# Mutating a nanobody against a predicted metal-binding protein

The target is a predicted metal-binding protein from Acidaminococcaceae, possibly just one domain of it.

Target sequence: MKKVAIIRCLDVSMRCVGASCMKSFNNRTVKFERYGDEKLELFAGLTCNGCGKTVENDEGLKKKLDRLAEEPVDVVHFSSCTNKKDKENPELKKRCPWVEKMKDYLEGKGVEVVYGTHH

Starting nanobody, numbered sequentially rather than by an antibody scheme: QVQLVESGGGLVQAGGSLRLSCAASGFTVEDSNMAWYRQAPGKEREWVAAIFSTLGSTRYADSVKGRFTISRDNAKNTVYLQMNSLKPEDTAVYYCNVYVRQADGRKREYWGQGTQVTVSA

The predicted pose of the binder on its target:
């Protein structure tokens, strides 16, 4: 059995309920297919605290990530919405730089990180 | 019964290499997040490297990045630490570590007994 958390983009969450992420988790599709028949517990769904916020400059974000590590959760999936369109090449998406900082923090606490949910 | 047994330590000259092994029993290495730690005399135990179960991805402390490689052999239920370009600062007892999720959903932490690595100038 694995404990899972899903982190979504705060900006997107202001207009999106995250249904596709939840459907993929519940139905074991796309990035959740890898778990096969292993029991999963969705421990938390959460967001970042906004562009530019890091564990070093935002105590709220640090508190949220520490809670995941203290449980501990086994794996964090960053939602597909954390990939942003490239300003120069709109067909391309690139990873939010603040997600990379969160990934480094979580991995340093022994929590595995997977990019993606419903795509 | 969960058990971790480290081996492969020894005395080596600076610039040399060693491969540490962590033989595991009582759980499946492939399903677990596993790590190496080290402790030098008079210092706190420090994290060195990790290998994660789902993707097999790896992470390293800055002090060993590019010199050490963590890997696993799922058929042998064993985790390795390949240590290259060894420095006297790498002298320590090296420990294998795992959290194993129990039937009640809680994780328990397990350590091996450690293996001594000594790097001479």
């Amino acid at each position: 059995m694995k404990k899972v958390a899903i982190i979504r983009c705060l900006d997107v969450s202001m207009r999106c309920v995250g249904a596709s992420c939840m459907k993929s988790f519940n139905n074991r599709t796309v990035k959740f297919e890898r778990y096969g028949d292993e029991k999963l517990e969705l421990f938390a769904g959460l967001t970042c605290n906004g562009c530019g916020k890091t564990v070093e400059n935002d105590e709220g974000l640090k508190k949220k990530l520490d809670r995941l590590a203290e449980e501990p959760v086994d794996v964090v999936h960053f939602s597909s919405c954390t990939n942003k369109k490239d300003k120069e090449n709109p067909e391309l998406k690139k990873r939010c730089p603040w997600v990379e900082k969160m990934k480094d923090y979580l991995e340093g606490k022994g929590v595995e990180v997977v990019y993606g949910t419903h795509h | 019964q969960v058990q971790l047994v480290e081996s492969g330590g020894g005395l080596v000259q600076a610039g040399g290499s060693l491969r540490l092994s962590c033989a595991a029993s009582g759980f499946t290495v492939e399903d677990s997040n596993m790590a190496w730690y080290r402790q030098a005399p008079g210092k706190e135990r420090e994290w060195v490297a990790a290998i994660f179960s789902t993707l097999g991805s790896t992470r390293y402390a800055d002090s060993v990045k590019g010199r050490f490689t963590i890997s696993r052999d799922n058929a042998k239920n064993t985790v390795y630490l390949q240590m290259n370009s060894l420095k006297p600062e790498d002298t320590a007892v090296y420990y294998c570590n795992v959290y194993v999720r129990q039937a009640d959903g809680r994780k328990r932490e397990y350590w091996g007994q450690g293996t001594q690595v000594t790097v001479s100038a």

Every structure and outcome here is computed, and none comes from a binding experiment.

## Step 1: T54->Y

The nanobody's T54, in CDR2, lies against target R34 and Y35 and hydrogen-bonds to target E112 through backbone and side chain. What does tyrosine do here?

Result: The mutant comes out behind the starting design in the prediction, with no reliable pose. The ring is probably too bulky to fit as threonine does.

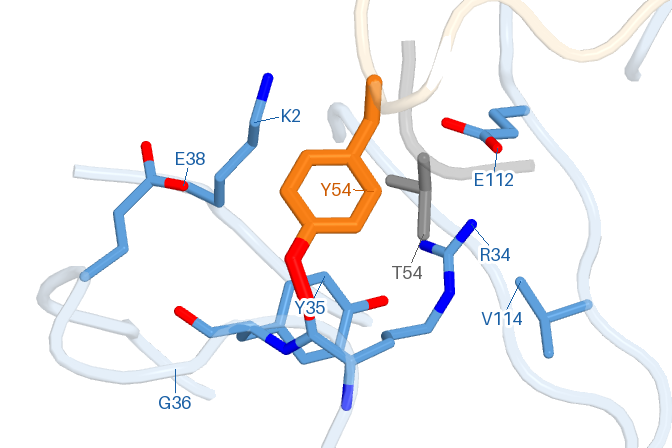
T54->Y near target R34, Y35 and E112, with the old side chain gray, the new one orange and target residues blue. Dashes in these pictures mark polar contacts in a single prediction; the discussion ignores those that don't recur across predictions.

## Step 2: K107->F

In CDR3, K107 rests on target P72 and forms a salt bridge with target D74. How does phenylalanine compare?

Result: Binding is predicted to be weaker, and the placement is uncertain. An oily ring likely makes a poor neighbor for the aspartate.

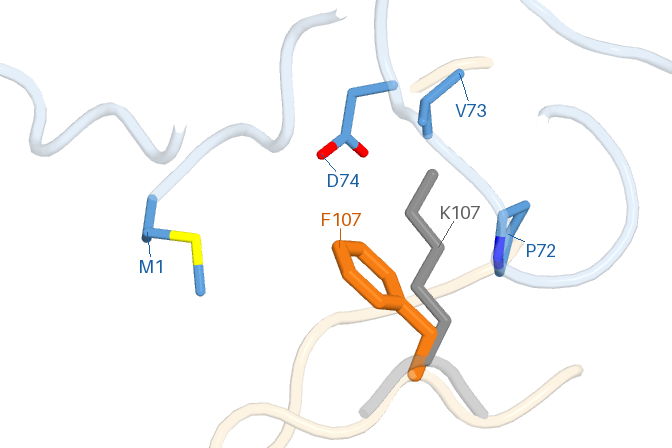
K107->F, laid onto the earlier pose, near target P72 and D74.

## Step 3: T54->F

Phenylalanine offers a ring without a hydroxyl. How does it fare in T54's place, beside target R34, Y35 and E112?

Result: This variant comes out behind, lacking a dependable pose. Both rings lose, which suggests that size matters here.

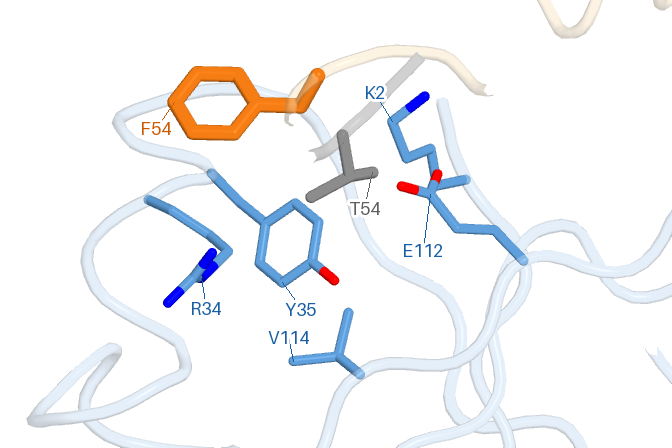
T54->F, laid onto the earlier pose, near target R34, Y35 and E112.

## Step 4: E30->S and K107->R

E30, in CDR1, has no lasting target contact, while K107 meets target P72 and D74. What follows from serine and arginine together?

Result: The pair comes out ahead in the prediction and becomes the incumbent, the best design so far. R107 keeps lysine's contacts, and S30 makes no steady ones. Binder W47 and Y99 gain packing on target G108 and P72 respectively, while binder R101 loses its contacts with target P72 and D74 and its packing on K3. Neither mutation can be credited alone.

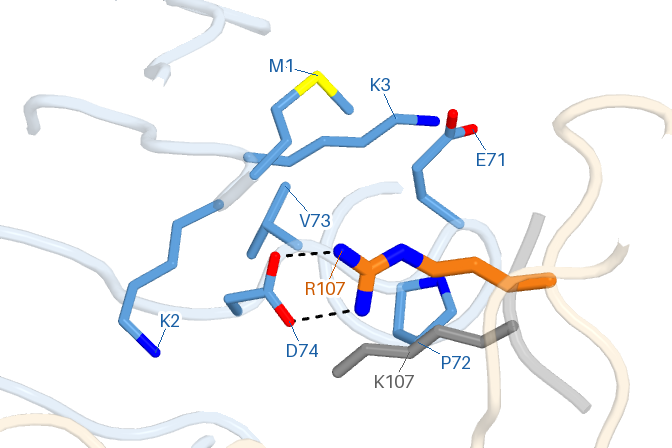
K107->R near target P72 and D74.

## Step 5: R107->L

The incumbent's R107 touches target P72 and pairs with D74. What happens with leucine?

Result: The prediction puts it far behind, with no trustworthy pose. As with phenylalanine, a hydrophobic group seems ill-suited to this acidic neighborhood.

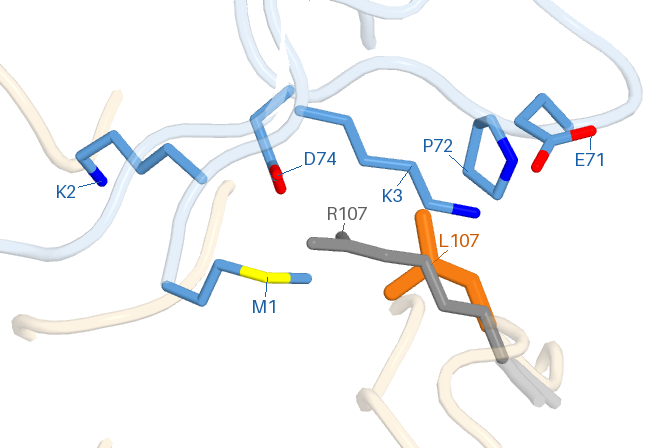
R107->L, laid onto the earlier pose, near target P72 and D74.

## Step 6: S30->I and R107->K

S30 makes no steady contact, and R107 engages target P72 and D74. How does isoleucine fare alongside a return to lysine?

Result: The pair is predicted to bind more weakly. K107 keeps both contacts, and I30 adds none. Binder R59 gains a hydrogen bond to target D104's backbone and binder R101 regains its D74 salt bridge, but binder W47 leaves target G108. These trades do not clearly explain the loss.

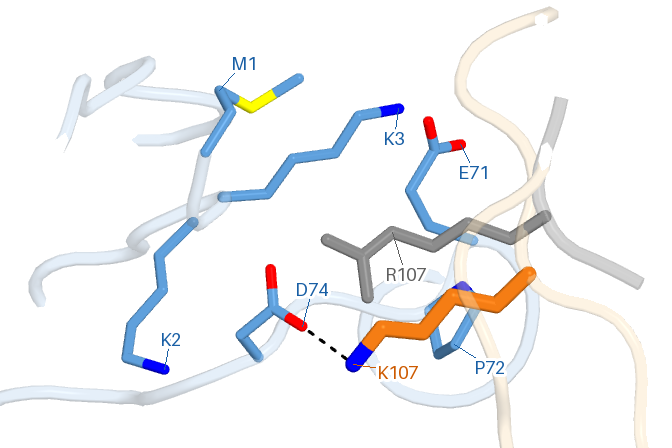
R107->K near target P72 and D74.

## Step 7: L55->W and R101->K

L55, in CDR2, packs against target R34, E112 and V114 and makes a backbone hydrogen bond to E112. R101, in CDR3, touches target M1 near the like-charged K3. What do tryptophan and lysine bring?

Result: Predicted binding is much weaker, and no pose is convincing. Tryptophan may crowd the site, but the two effects cannot be separated.

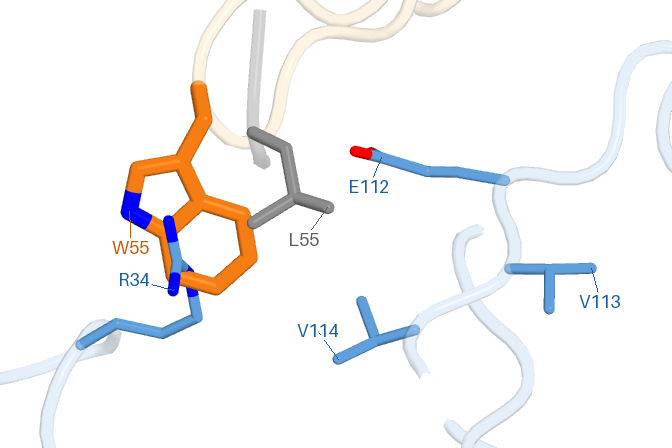
L55->W, laid onto the earlier pose, near target R34, E112 and V114.

## Step 8: S57->T and Y99->D

S57, in CDR2, only grazes target E112, while Y99, in CDR3, lies on target P72. How do threonine and aspartate compare?

Result: They come out far behind, without a reliable pose. Aspartate gives up aromatic packing and threonine adds a branch; either could be responsible.

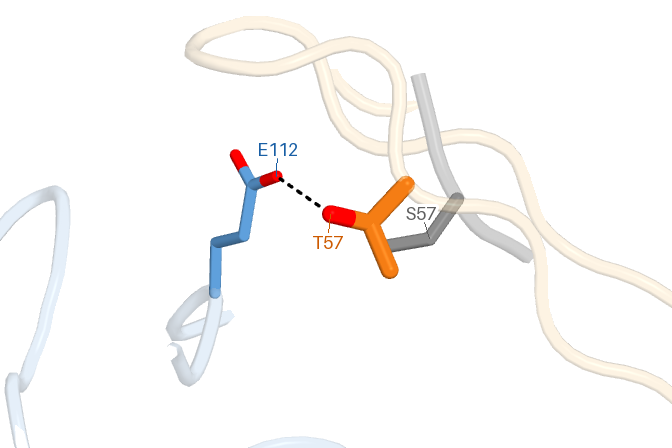
S57->T beside target E112.

## Step 9: F52->H

F52, in CDR2, spreads over target E107, G110, V111 and E112. What does histidine's ring do there?

Result: The mutant is predicted to bind far more weakly, and its position is unresolved. A smaller, polar ring probably covers this patch less well.

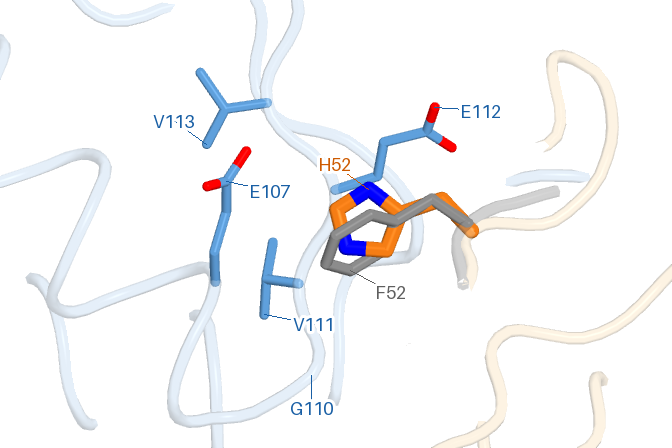
F52->H, laid onto the earlier pose, near target E107, G110, V111 and E112.

## Step 10: R59->Y and R107->L

R59, in CDR2, forms salt bridges with target D104 and E107, close to the like-charged K103. R107 meets target P72 and D74. What if they become tyrosine and leucine?

Result: This pair falls far behind, with no credible pose. R107->L did so by itself, so little can be inferred about the tyrosine.

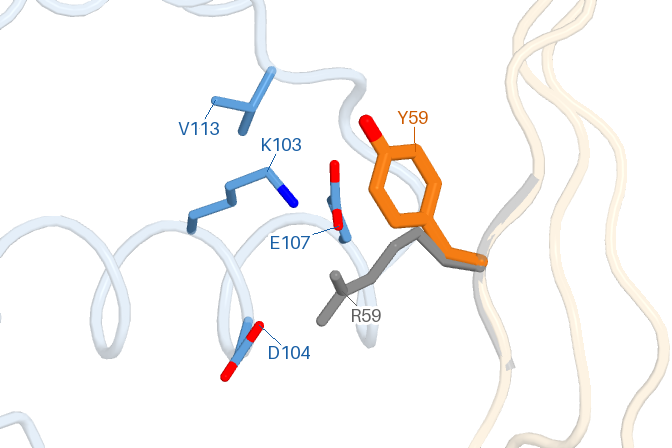
R59->Y, laid onto the earlier pose, near target K103, D104 and E107.

## Step 11: F52->L

Leucine is hydrophobic but not aromatic. How does it serve in F52's place, over target E107 and G110 to E112?

Result: Much weaker binding is predicted, with an uncertain placement. Taken with histidine, this suggests the patch needs a broad, flat, nonpolar face.

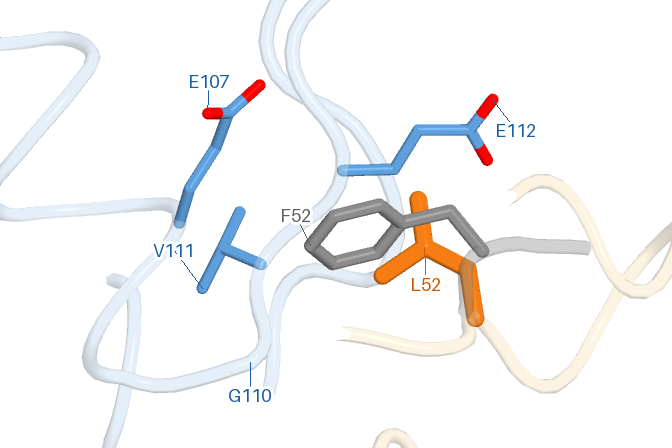
F52->L near target E107, G110, V111 and E112.

## Step 12: S53->G

S53, in CDR2, hydrogen-bonds to target K2 and, through its backbone, to target E112. What does removing the side chain do?

Result: Glycine comes out far behind and yields no dependable pose. It lacks the hydroxyl and may also loosen the loop that meets E112.

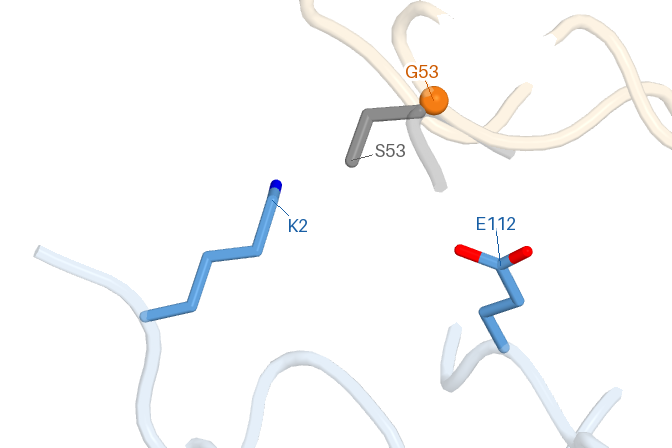
S53->G near target K2 and E112.

## Step 13: L55->H

L55 sits against target R34, E112 and V114. How does histidine fit among them?

Result: The prediction places it far behind, with no clear binding arrangement. A polar ring probably matches the valine and the arginine's carbon chain less well than leucine does.

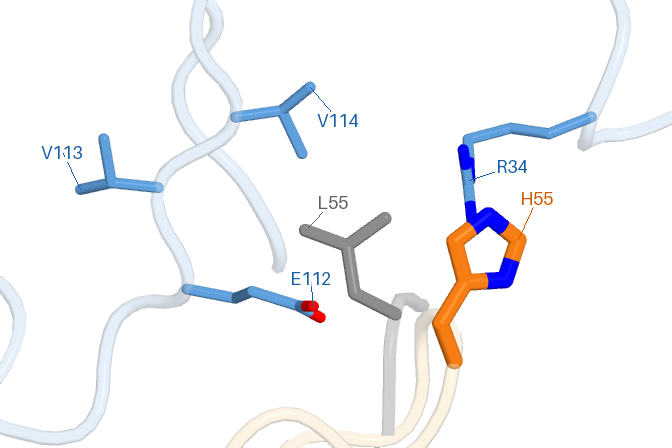
L55->H, laid onto the earlier pose, near target R34, E112 and V114.

## Step 14: L55->D

L55's target neighbors include positive R34, negative E112 and nonpolar V114. What does aspartate make of that mix?

Result: It is predicted to bind far more weakly, without a reliable pose. Lost hydrophobic packing and repulsion from E112 likely outweigh any attraction to R34.

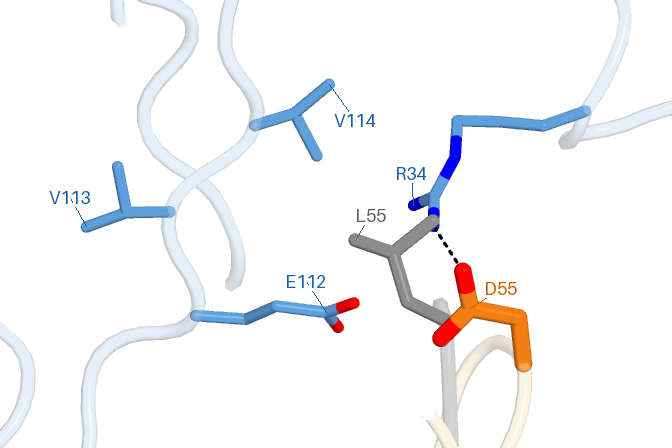
L55->D near target R34, E112 and V114.

## Step 15: R107->N

R107 packs on target P72 and pairs with D74. What happens with short, neutral, polar asparagine?

Result: The mutant is predicted to bind more tightly and becomes the incumbent. N107 has no steady target contact, and the pose shifts. Binder T54 gains packing on target K2 and V75, and binder L55 on target Y35. Three contacts go: the hydrogen bonds from binder N33 to target D74's backbone and from binder S53 to target K2, and binder W47's packing on target G108. The salt bridge at 107 thus appears dispensable, and giving it up may let CDR2 settle more closely.

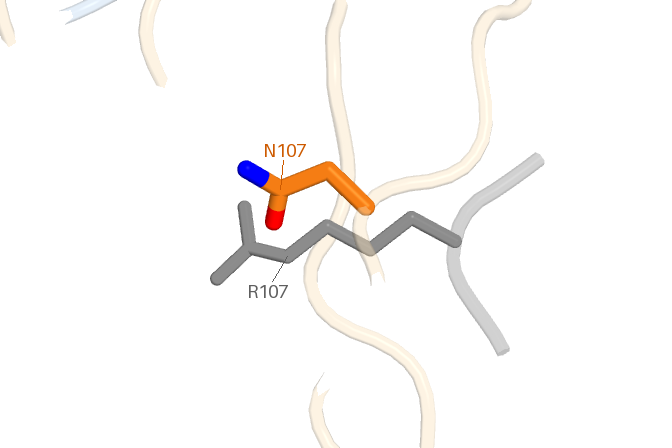
R107->N, with the old binder laid onto the new pose and no target residue close enough to draw.

## Step 16: S57->A

In the shifted pose, S57 packs against target E112 and hydrogen-bonds to it through backbone and side chain. How does alanine compare?

Result: It comes out far behind the incumbent, and no pose is trustworthy. Serine's hydroxyl probably helps secure CDR2 to E112.

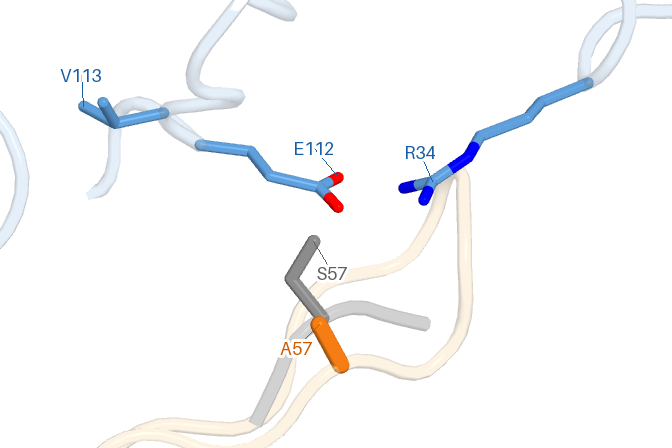
S57->A near target R34, E112 and V113.

## Step 17: T58->I

T58, in CDR2, has no lasting contact with the target. What does isoleucine change?

Result: Far tighter binding is predicted, and the mutation is kept. I58 makes no steady contact either, but binder L55, R59 and Y99 gain packing on target V114, K103 and K109 respectively. The effect seems indirect, perhaps because isoleucine steadies the strand leaving the loop.

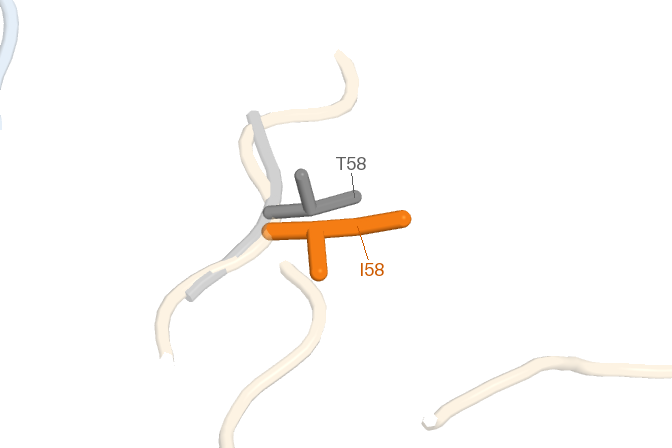
T58->I, with no target residue close enough to draw.

## What this target wants from a binder

The best design carries E30->S, T58->I and K107->N. It comes out far ahead of the start in the prediction, with a confidently modelled interface.

Final nanobody: QVQLVESGGGLVQAGGSLRLSCAASGFTVSDSNMAWYRQAPGKEREWVAAIFSTLGSIRYADSVKGRFTISRDNAKNTVYLQMNSLKPEDTAVYYCNVYVRQADGRNREYWGQGTQVTVSA

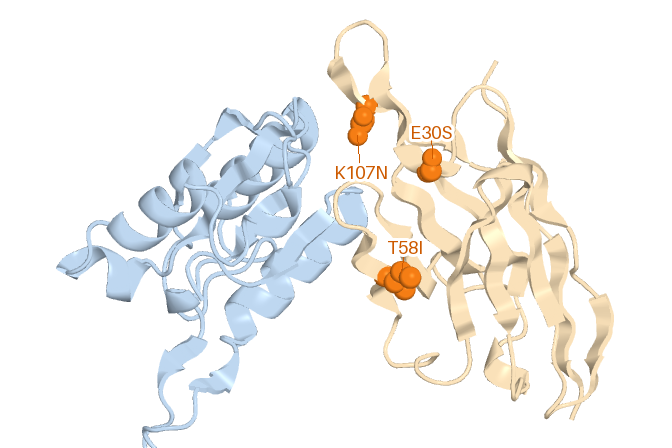
The final complex, target pale blue and binder pale orange, with side chains that differ from the start as orange spheres.

The predictions favor a CDR2 fitted closely to the target strand around E112, to which binder residues 54 to 57 all make backbone hydrogen bonds. They favor phenylalanine at 52 over target E107 and G110 to E112, compact threonine at 54, and leucine at 55 against target R34, Y35, V75 and V114. Serine is preferred to glycine at 53 and to alanine at 57, and isoleucine to threonine at 58, although that residue makes no steady contact.

Around this core, binder R59 and R101 form salt bridges with target E107 and D74, and binder Y99 packs on target K109 and G110. Binder N33, Y37 and R106 hydrogen-bond to the target backbone at G110, G108 and E70. None of these was mutated alone, so their individual worth is uncertain. At 107, which touches target P72 in the final model, the predictions favor a polar side chain, and it need not be charged.

The computed outcomes argue against histidine or leucine at 52, aromatic rings at 54, histidine or aspartate at 55, and hydrophobic side chains at 107.